The target is an anti-sigma F factor antagonist from Clostridia, possibly a single domain of it, and the binder is a nanobody (VHH).

Target sequence: MYLKFDKSLDSLIVHLIGELDHHSAEEVRVKIDDRIERDNITKVILDFSKVTFMDSSGIGAVVGRYKKVSAKGGKICVADVNSSVNRVFELSGLFKIIKKFDNVDEAVRCI

Starting nanobody: EVQLVESGGGVVQPGGSLRLSCVASRITLRDKFVAWYRQTPGNQRDWLATIFDGDLTIYADSVKGRFTVSRDNAKNTVYLQMNSLRPEDTALYYCRDLFHGYWGQGTLVTVSS

Predicted complex (target, then binder):
């Protein structure tokens, strides 16, 4: 798993590249939390366009970021999820609390 | 292939309470993400609540404040405590492991006067 950060307006864009699983979830948590704290971020966009696989640890990392950002009164969303990731978000009920966008550009405009 | 077994359904009056159980006999639920759903005839299953790793829980708006999901690792069981039950809560209730499970038979809850 590799993370790339971009900033657009007041939103942090997190590009996730690879597999979001038990091997990568802790690194994802630590790096995102550090960047949120450093820049006092309240809007987070998780770019899933390069995420090929996600397991229960990956879900935990996403939900944890939701709780952290929501506690600050902020928002988190996901963009460009594939069909397998989409199914997990649907079954878990996460789309009831985390909004999905087709792509990052839409997410930046509408978050 | 993992299947969880639902139990604890029954007939209850409006305003009453029931506790449903979700039990596994051959796997440990400790690190599993478990969700509860319900279904009425002719409709798709509606998601109700999910318990994630640890104490992290989320709820559908229709049940928030009335239903509580909990886990007892010693009994390898996930519970759905349902309070302030209404006639519209009448349904077949299911639990499922999010990654490795199939749908079970469910447990019927009937709320009627």
């Amino acid at each position: 798993m590799y993370l790339k950060f971009d900033k657009s307006l007041d939103s942090l864009i997190v590009h996730l590249i690879g597999e979001l699983d038990h091997h990568s979830a802790e690194e994802v948590r630590v790096k995102i939390d550090d960047r949120i704290e450093r820049d006092n971020i309240t809007k987070v966009i998780l770019d899933f366009s390069k995420v090929t696989f996600m397991d229960s640890s990956g879900i935990g990392a996403v939900v944890g970021r939701y709780k952290k950002v929501s506690a600050k009164g902020g928002k988190i969303c996901v963009a460009d999820v594939n069909s397998s990731v989409n199914r997990v978000f649907e079954l878990s009920g996460l789309f009831k609390i985390i909004k999905k966008f087709d792509n990052v550009d839409e997410a930046v405009r509408c978050i | 292939e993992v299947q969880l077994v639902e139990s604890g359904g029954g007939v209850v009056q409006p305003g009453g309470s029931l506790r449903l159980s979700c039990v596994a006999s051959r796997i440990t639920l400790r690190d599993k993400f478990v969700a509860w759903y319900r279904q009425t005839p002719g409709n798709q299953r509606d998601w109700l609540a999910t318990i994630f790793d640890g104490d992290l829980t989320i709820y559908a708006d229709s049940v928030k404040g009335r239903f509580t999901v909990s886990r007892d690792n010693a009994k390898n069981t996930v519970y759905l405590q349902m309070n302030s039950l209404r006639p519209e809560d009448t349904a077949l209730y299911y639990c499922r492991d999010l990654f490795h499970g199939y749908w079970g038979q469910g447990t019927l809850v009937t709320v009627s006067s």

The site is mostly helical, with nonpolar I59, V63, L91, L94 and I97 lying among S56, G60, Y66, K67, S92, K96 and the loop residue G93. Numbering runs sequentially along each chain rather than by an antibody scheme, and mutations are always the binder's. All structures and outcomes here are computational estimates, and none has been measured.

The first candidate is F52K+L56I, both in CDR2. Binder F52 rests against target I59, V63, S92 and L94, while binder L56 touches V63. When the pair is modeled, the complex is strongly destabilized. No reliable binding geometry emerges, perhaps because lysine brings a charge into a greasy patch. The starting design remains the running best.

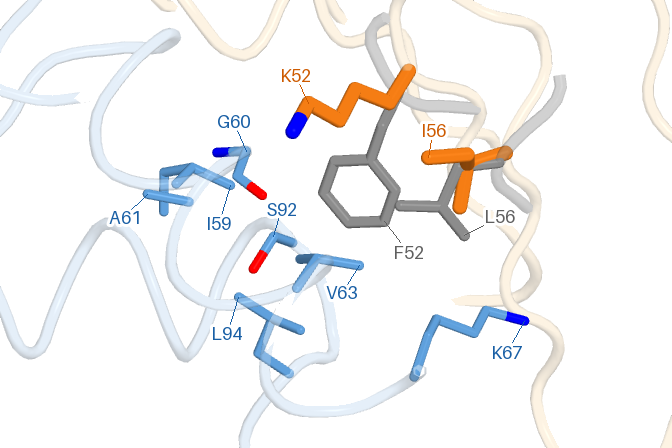
F52K+L56I laid onto the earlier pose near target I59, V63 and L94, with old side chains gray, new ones orange and target residues blue. Each close-up shows one of several predicted models, with close polar atoms joined by dashes; the text counts only contacts that most of the models share.

I58F+R96F replaces a CDR2 isoleucine touching target L94 and I97, and a CDR3 arginine close to the like-charged target R87. The new form is predicted to perform worse than the running best. Binder F58 meets target V63, Y66 and I97 but misses L94, and F96 reaches L91. Removing the charge repulsion is evidently not enough in this pairing.

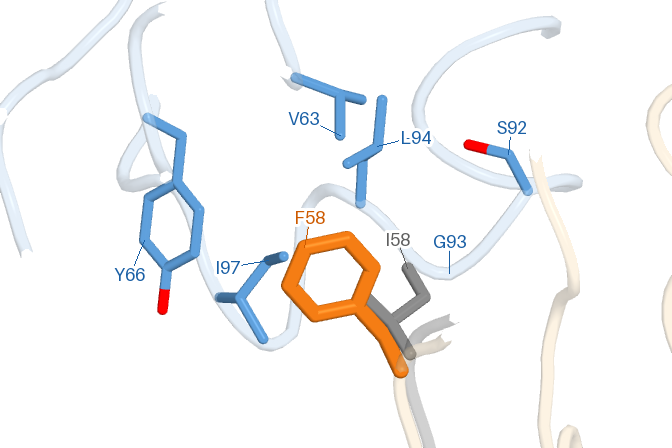
I58F beside target V63, Y66, L94 and I97.

I58Y+R96W puts larger aromatics in place of the same two residues. It likely disfavors complex formation. Binder Y58 contacts target V63, G93, L94 and I97 and hydrogen-bonds to the S92 backbone, while W96 touches L91. However, binder F52 trades V63, S92 and L94 for G60, suggesting that the added bulk displaces a useful neighbor.

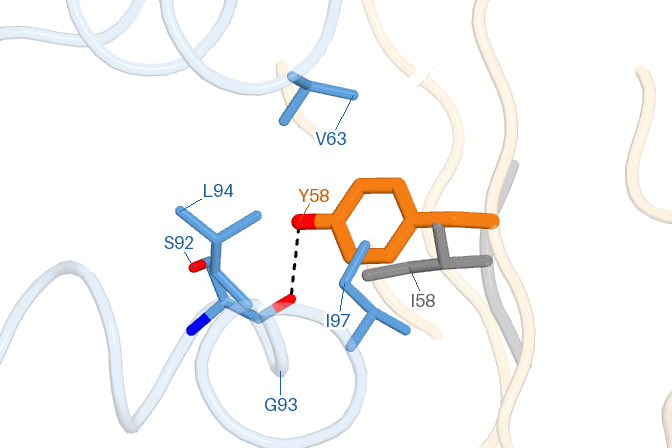
Position 58 as tyrosine (I58Y), near target V63, S92 and L94.

L56F+L98A alters the leucine touching target V63 and a CDR3 leucine lying against target L91 and S92. With both in place, the binder plausibly binds better, by prediction. Binder F56 spans target V63, Y66, K67 and I97, and A98 touches V88 and L91, though framework W47 loses its hold on S92. The ring's wider reach may explain the gain, but neither mutation is tested alone. This becomes the running best.

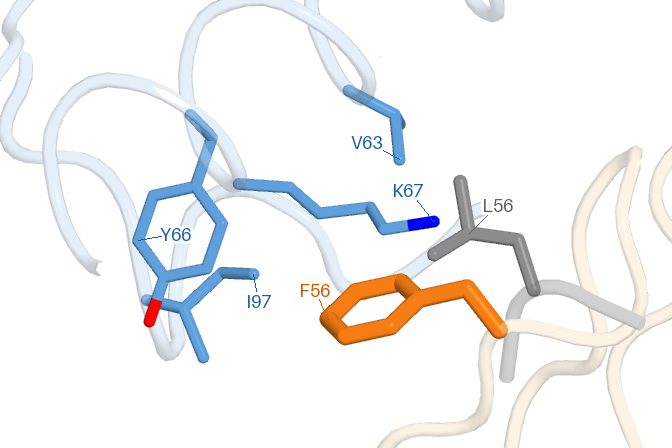
L56F among target V63, Y66, K67 and I97.

F33I+F52Q removes two rings: F33 in CDR1, now against target I59 and S92, and F52, over I59, V63, S92 and L94. The modeled complex is greatly destabilized. Binder I33 keeps only target I59, Q52 keeps only V63, and A98 lets go of V88 and L91. The nonpolar center of the site probably ends up poorly covered.

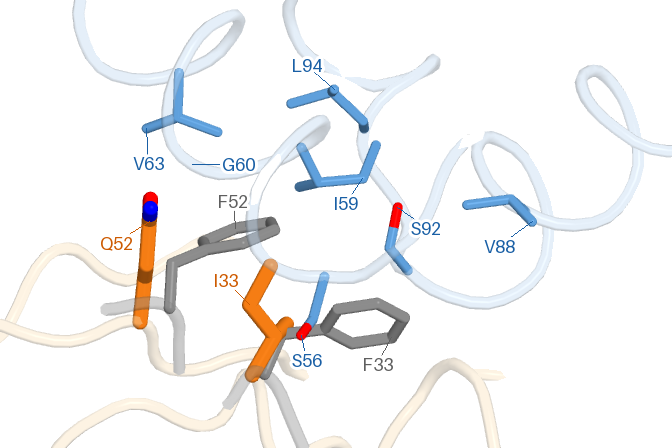
F33I+F52Q with target I59, V63, S92 and L94.

F56L+I58V shrinks the ring spanning target V63, Y66, K67 and I97, and the isoleucine now touching G93 and I97. This form is expected to perform far worse than the running best. Binder V58 retains those contacts, but L56 misses target V63 and I97, and A98 again loses V88 and L91. Smaller side chains seem to loosen the fit beyond CDR2.

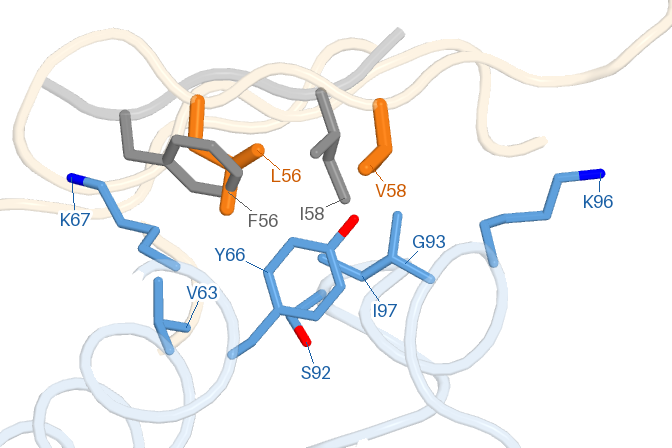
F56L+I58V near target V63, Y66, K67 and I97.

I58Q+R96K changes the isoleucine on target G93 and I97, and the arginine near target R87. The prediction is that it strongly disfavors complex formation. Binder Q58 keeps only target I97, the new lysine merely grazes L91, and binder F33 and F52 both leave S92. A polar amide may be a poor partner for this nonpolar edge.

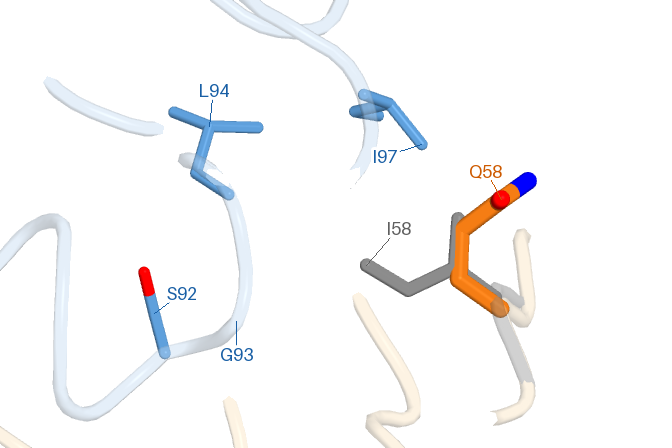
I58Q beside target G93 and I97.

A98F+F99L reworks CDR3, where A98 touches target V88 and L91, and F99 touches D55, S56 and V88. With these mutations, predicted binding improves. Binder F98 covers target I59, V88, L91 and S92, L99 contacts S56, I59 and V88, and W47 regains S92 as other binder residues release it. The ring plausibly fills space that alanine left empty. Both mutations pass into the running best.

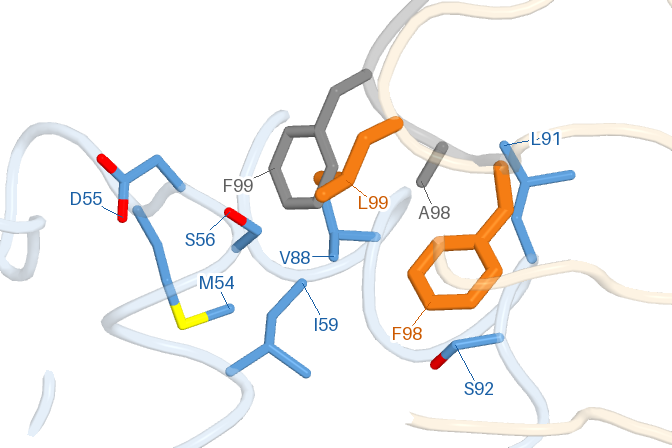
A98F+F99L against target S56, I59, V88 and L91.

F33H+L99D introduces polar side chains where F33 touches target S56 and I59, and L99 touches S56, I59 and V88. In the model, the complex is stabilized. Binder H33 keeps the old ring's contacts and adds hydrogen bonds to the backbone of target S56 and G60, while D99 hydrogen-bonds to S56. This end of the site appears to reward well-placed polar groups, even as binder W47 loses its hydrogen bond to S92. The candidate is now the running best.

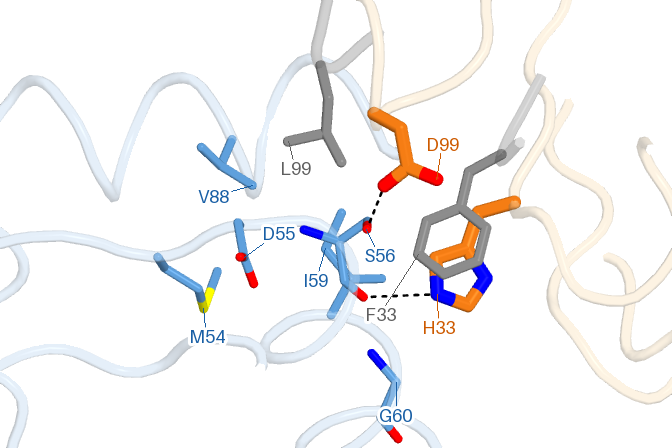
F33H+L99D around target S56, I59 and G60.

F52W+F56H swaps both CDR2 phenylalanines, the first on target I59, V63 and L94, the second on V63, Y66, K67 and I97. The computed performance is far below that of the running best. The complex cannot be placed with any certainty, so contacts offer no explanation. Tryptophan may be too large, or histidine too polar.

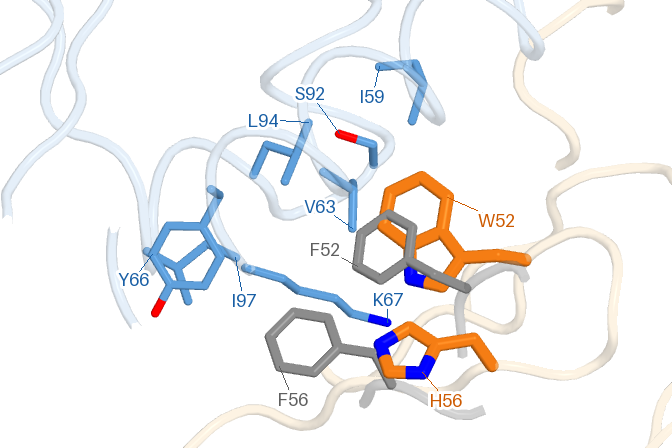
F52W+F56H with target I59, V63, Y66 and L94.

H33Y+D99H replaces the histidine bonded to the backbone of target S56 and G60, and the aspartate bonded to S56. The pair likely works against complex formation. Binder H99 still hydrogen-bonds to target S56, but Y33 only leans on I59 and G60. Losing the backbone hydrogen bonds is a reasonable suspect, since tyrosine holds its polar group farther out.

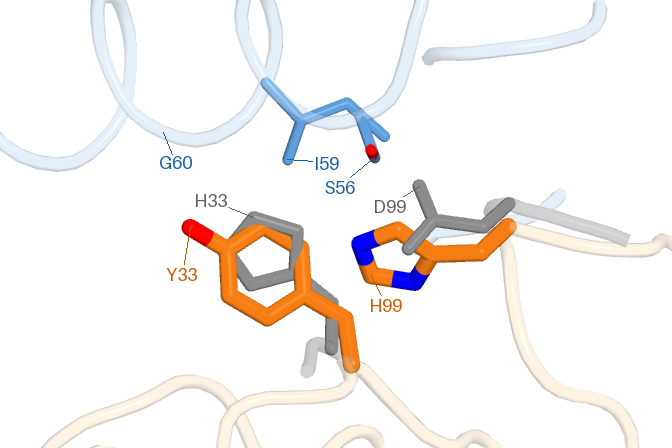
H33Y+D99H near target S56, I59 and G60.

I58S+F98L trims the isoleucine on target G93 and I97, and the ring now on I59, L91 and S92. The resulting binder is predicted to bind much more weakly. Binder S58 hydrogen-bonds to the target G93 backbone but leaves I97, L98 retains only S92, and framework Y37 and W47 lose packing against L91 and S92, respectively. The new hydrogen bond apparently cannot repay the lost nonpolar contact.

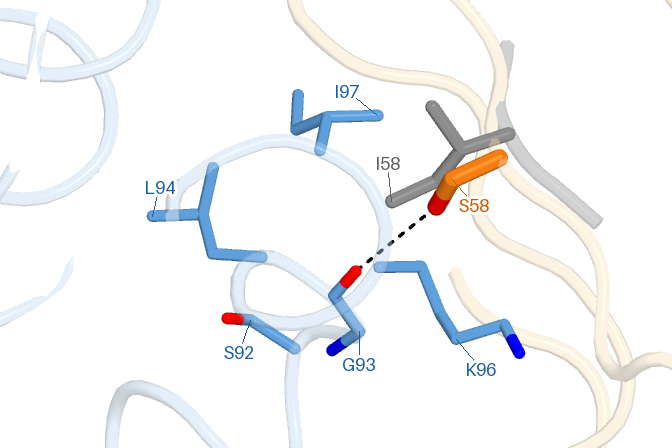
I58S next to target G93 and I97.

T50S+F98V changes a CDR2 threonine hydrogen-bonded to the target S92 backbone, and the ring on I59, L91 and S92. Modeling indicates a severely destabilized complex. No trustworthy arrangement is found. Serine keeps the hydroxyl, so lost bulk at either position is a possible cause.

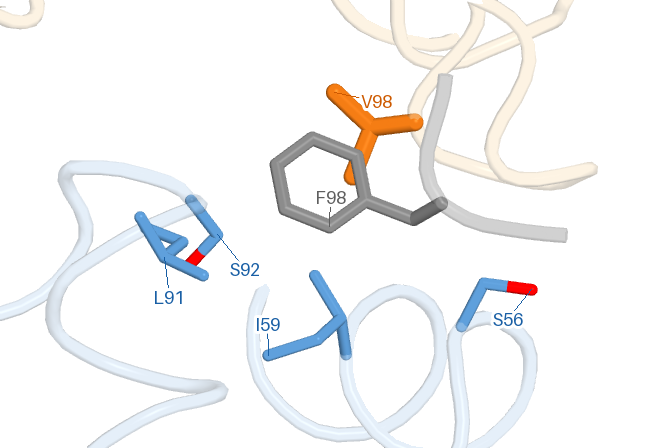
F98V near target I59, L91 and S92.

F56I+Y59F alters the ring across target V63, Y66, K67 and I97, and a CDR2 tyrosine that only brushes target K96. This form is expected to perform worse than the running best. Binder F59 is just as peripheral, whereas I56 holds only target K67. That points to position 56, where a branched side chain seems unable to match the ring's reach.

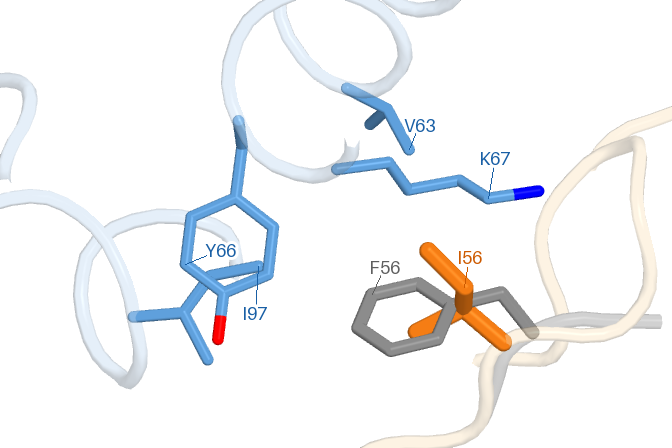
F56I among target V63, Y66, K67 and I97.

H33E+F98N replaces the histidine at target S56, I59 and G60, and the ring at I59, L91 and S92. It likely disfavors complex formation by a wide margin. The model settles on no dependable geometry. Glutamate cannot ordinarily donate hydrogen bonds as histidine can, and asparagine is a poor cover for nonpolar residues, so either could contribute.

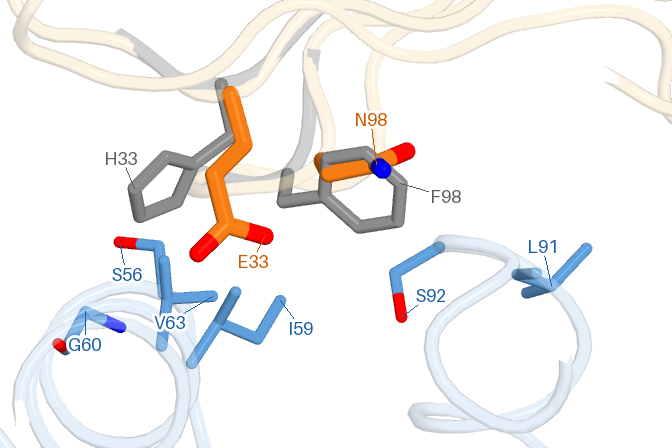
H33E+F98N laid onto the earlier pose, near target S56, I59, G60 and L91.

R96V+F98S changes an arginine that now just skims target L91, and again the ring on I59, L91 and S92. With both in place, predicted binding is far weaker. Binder V96 contacts target L91, but S98 keeps only S92. Binder H33 also loses its bond to target G60, and F56 loses I97, despite small gains by T50 and D99. The ring at 98 may help seat the wider interface.

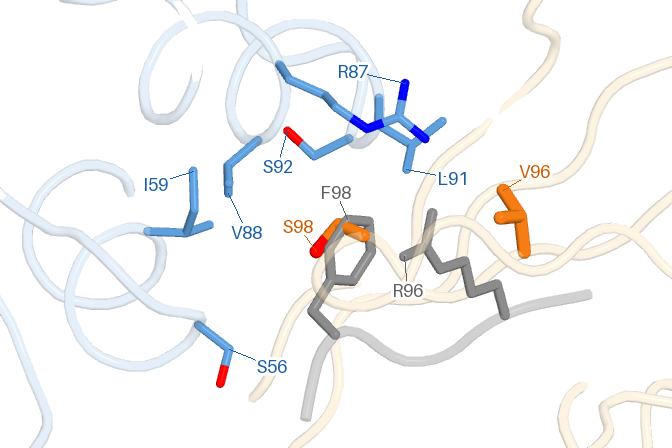
R96V+F98S with target I59, R87, L91 and S92.

The best design overall is the one reached with F33H+L99D. It differs from the start by F33H+L56F+L98F+F99D and is predicted to bind far better, with a confidently modeled interface.

Final nanobody: EVQLVESGGGVVQPGGSLRLSCVASRITLRDKHVAWYRQTPGNQRDWLATIFDGDFTIYADSVKGRFTVSRDNAKNTVYLQMNSLRPEDTALYYCRDFDHGYWGQGTLVTVSS

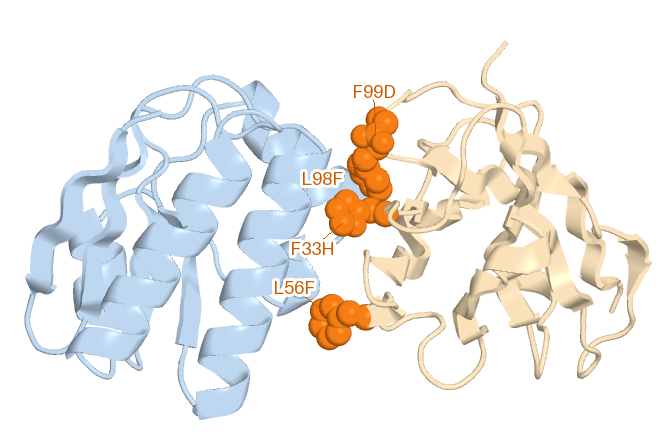
The final complex, with the target pale blue, the binder pale orange and side chains that differ from the start as orange spheres.

For this target, the predictions favor a nonpolar core with polar contacts around it. Phenylalanines carry the core: binder F52 on target I59, V63 and L94, F56 across V63, Y66, K67 and I97, and F98 on I59, L91 and S92. Binder I58 supplies a medium-sized aliphatic side chain against target G93 and I97. Near target S56 and G60, the favored pair is a compact hydrogen-bonding ring, H33, with a short polar partner, D99. The design also retains binder Y37 and T50, bonded to the backbone of target L91 and S92, respectively, along with W47 against S92, G93 and K96, and a salt bridge from binder D61 to target K96.

The predictions argue against shrinking the core phenylalanines or making them polar, and against bulkier, smaller or polar replacements for binder I58. No candidate that replaces binder R96 improves, despite its early proximity to target R87. Because every mutation is tested in a pair, these preferences for individual positions remain inferences.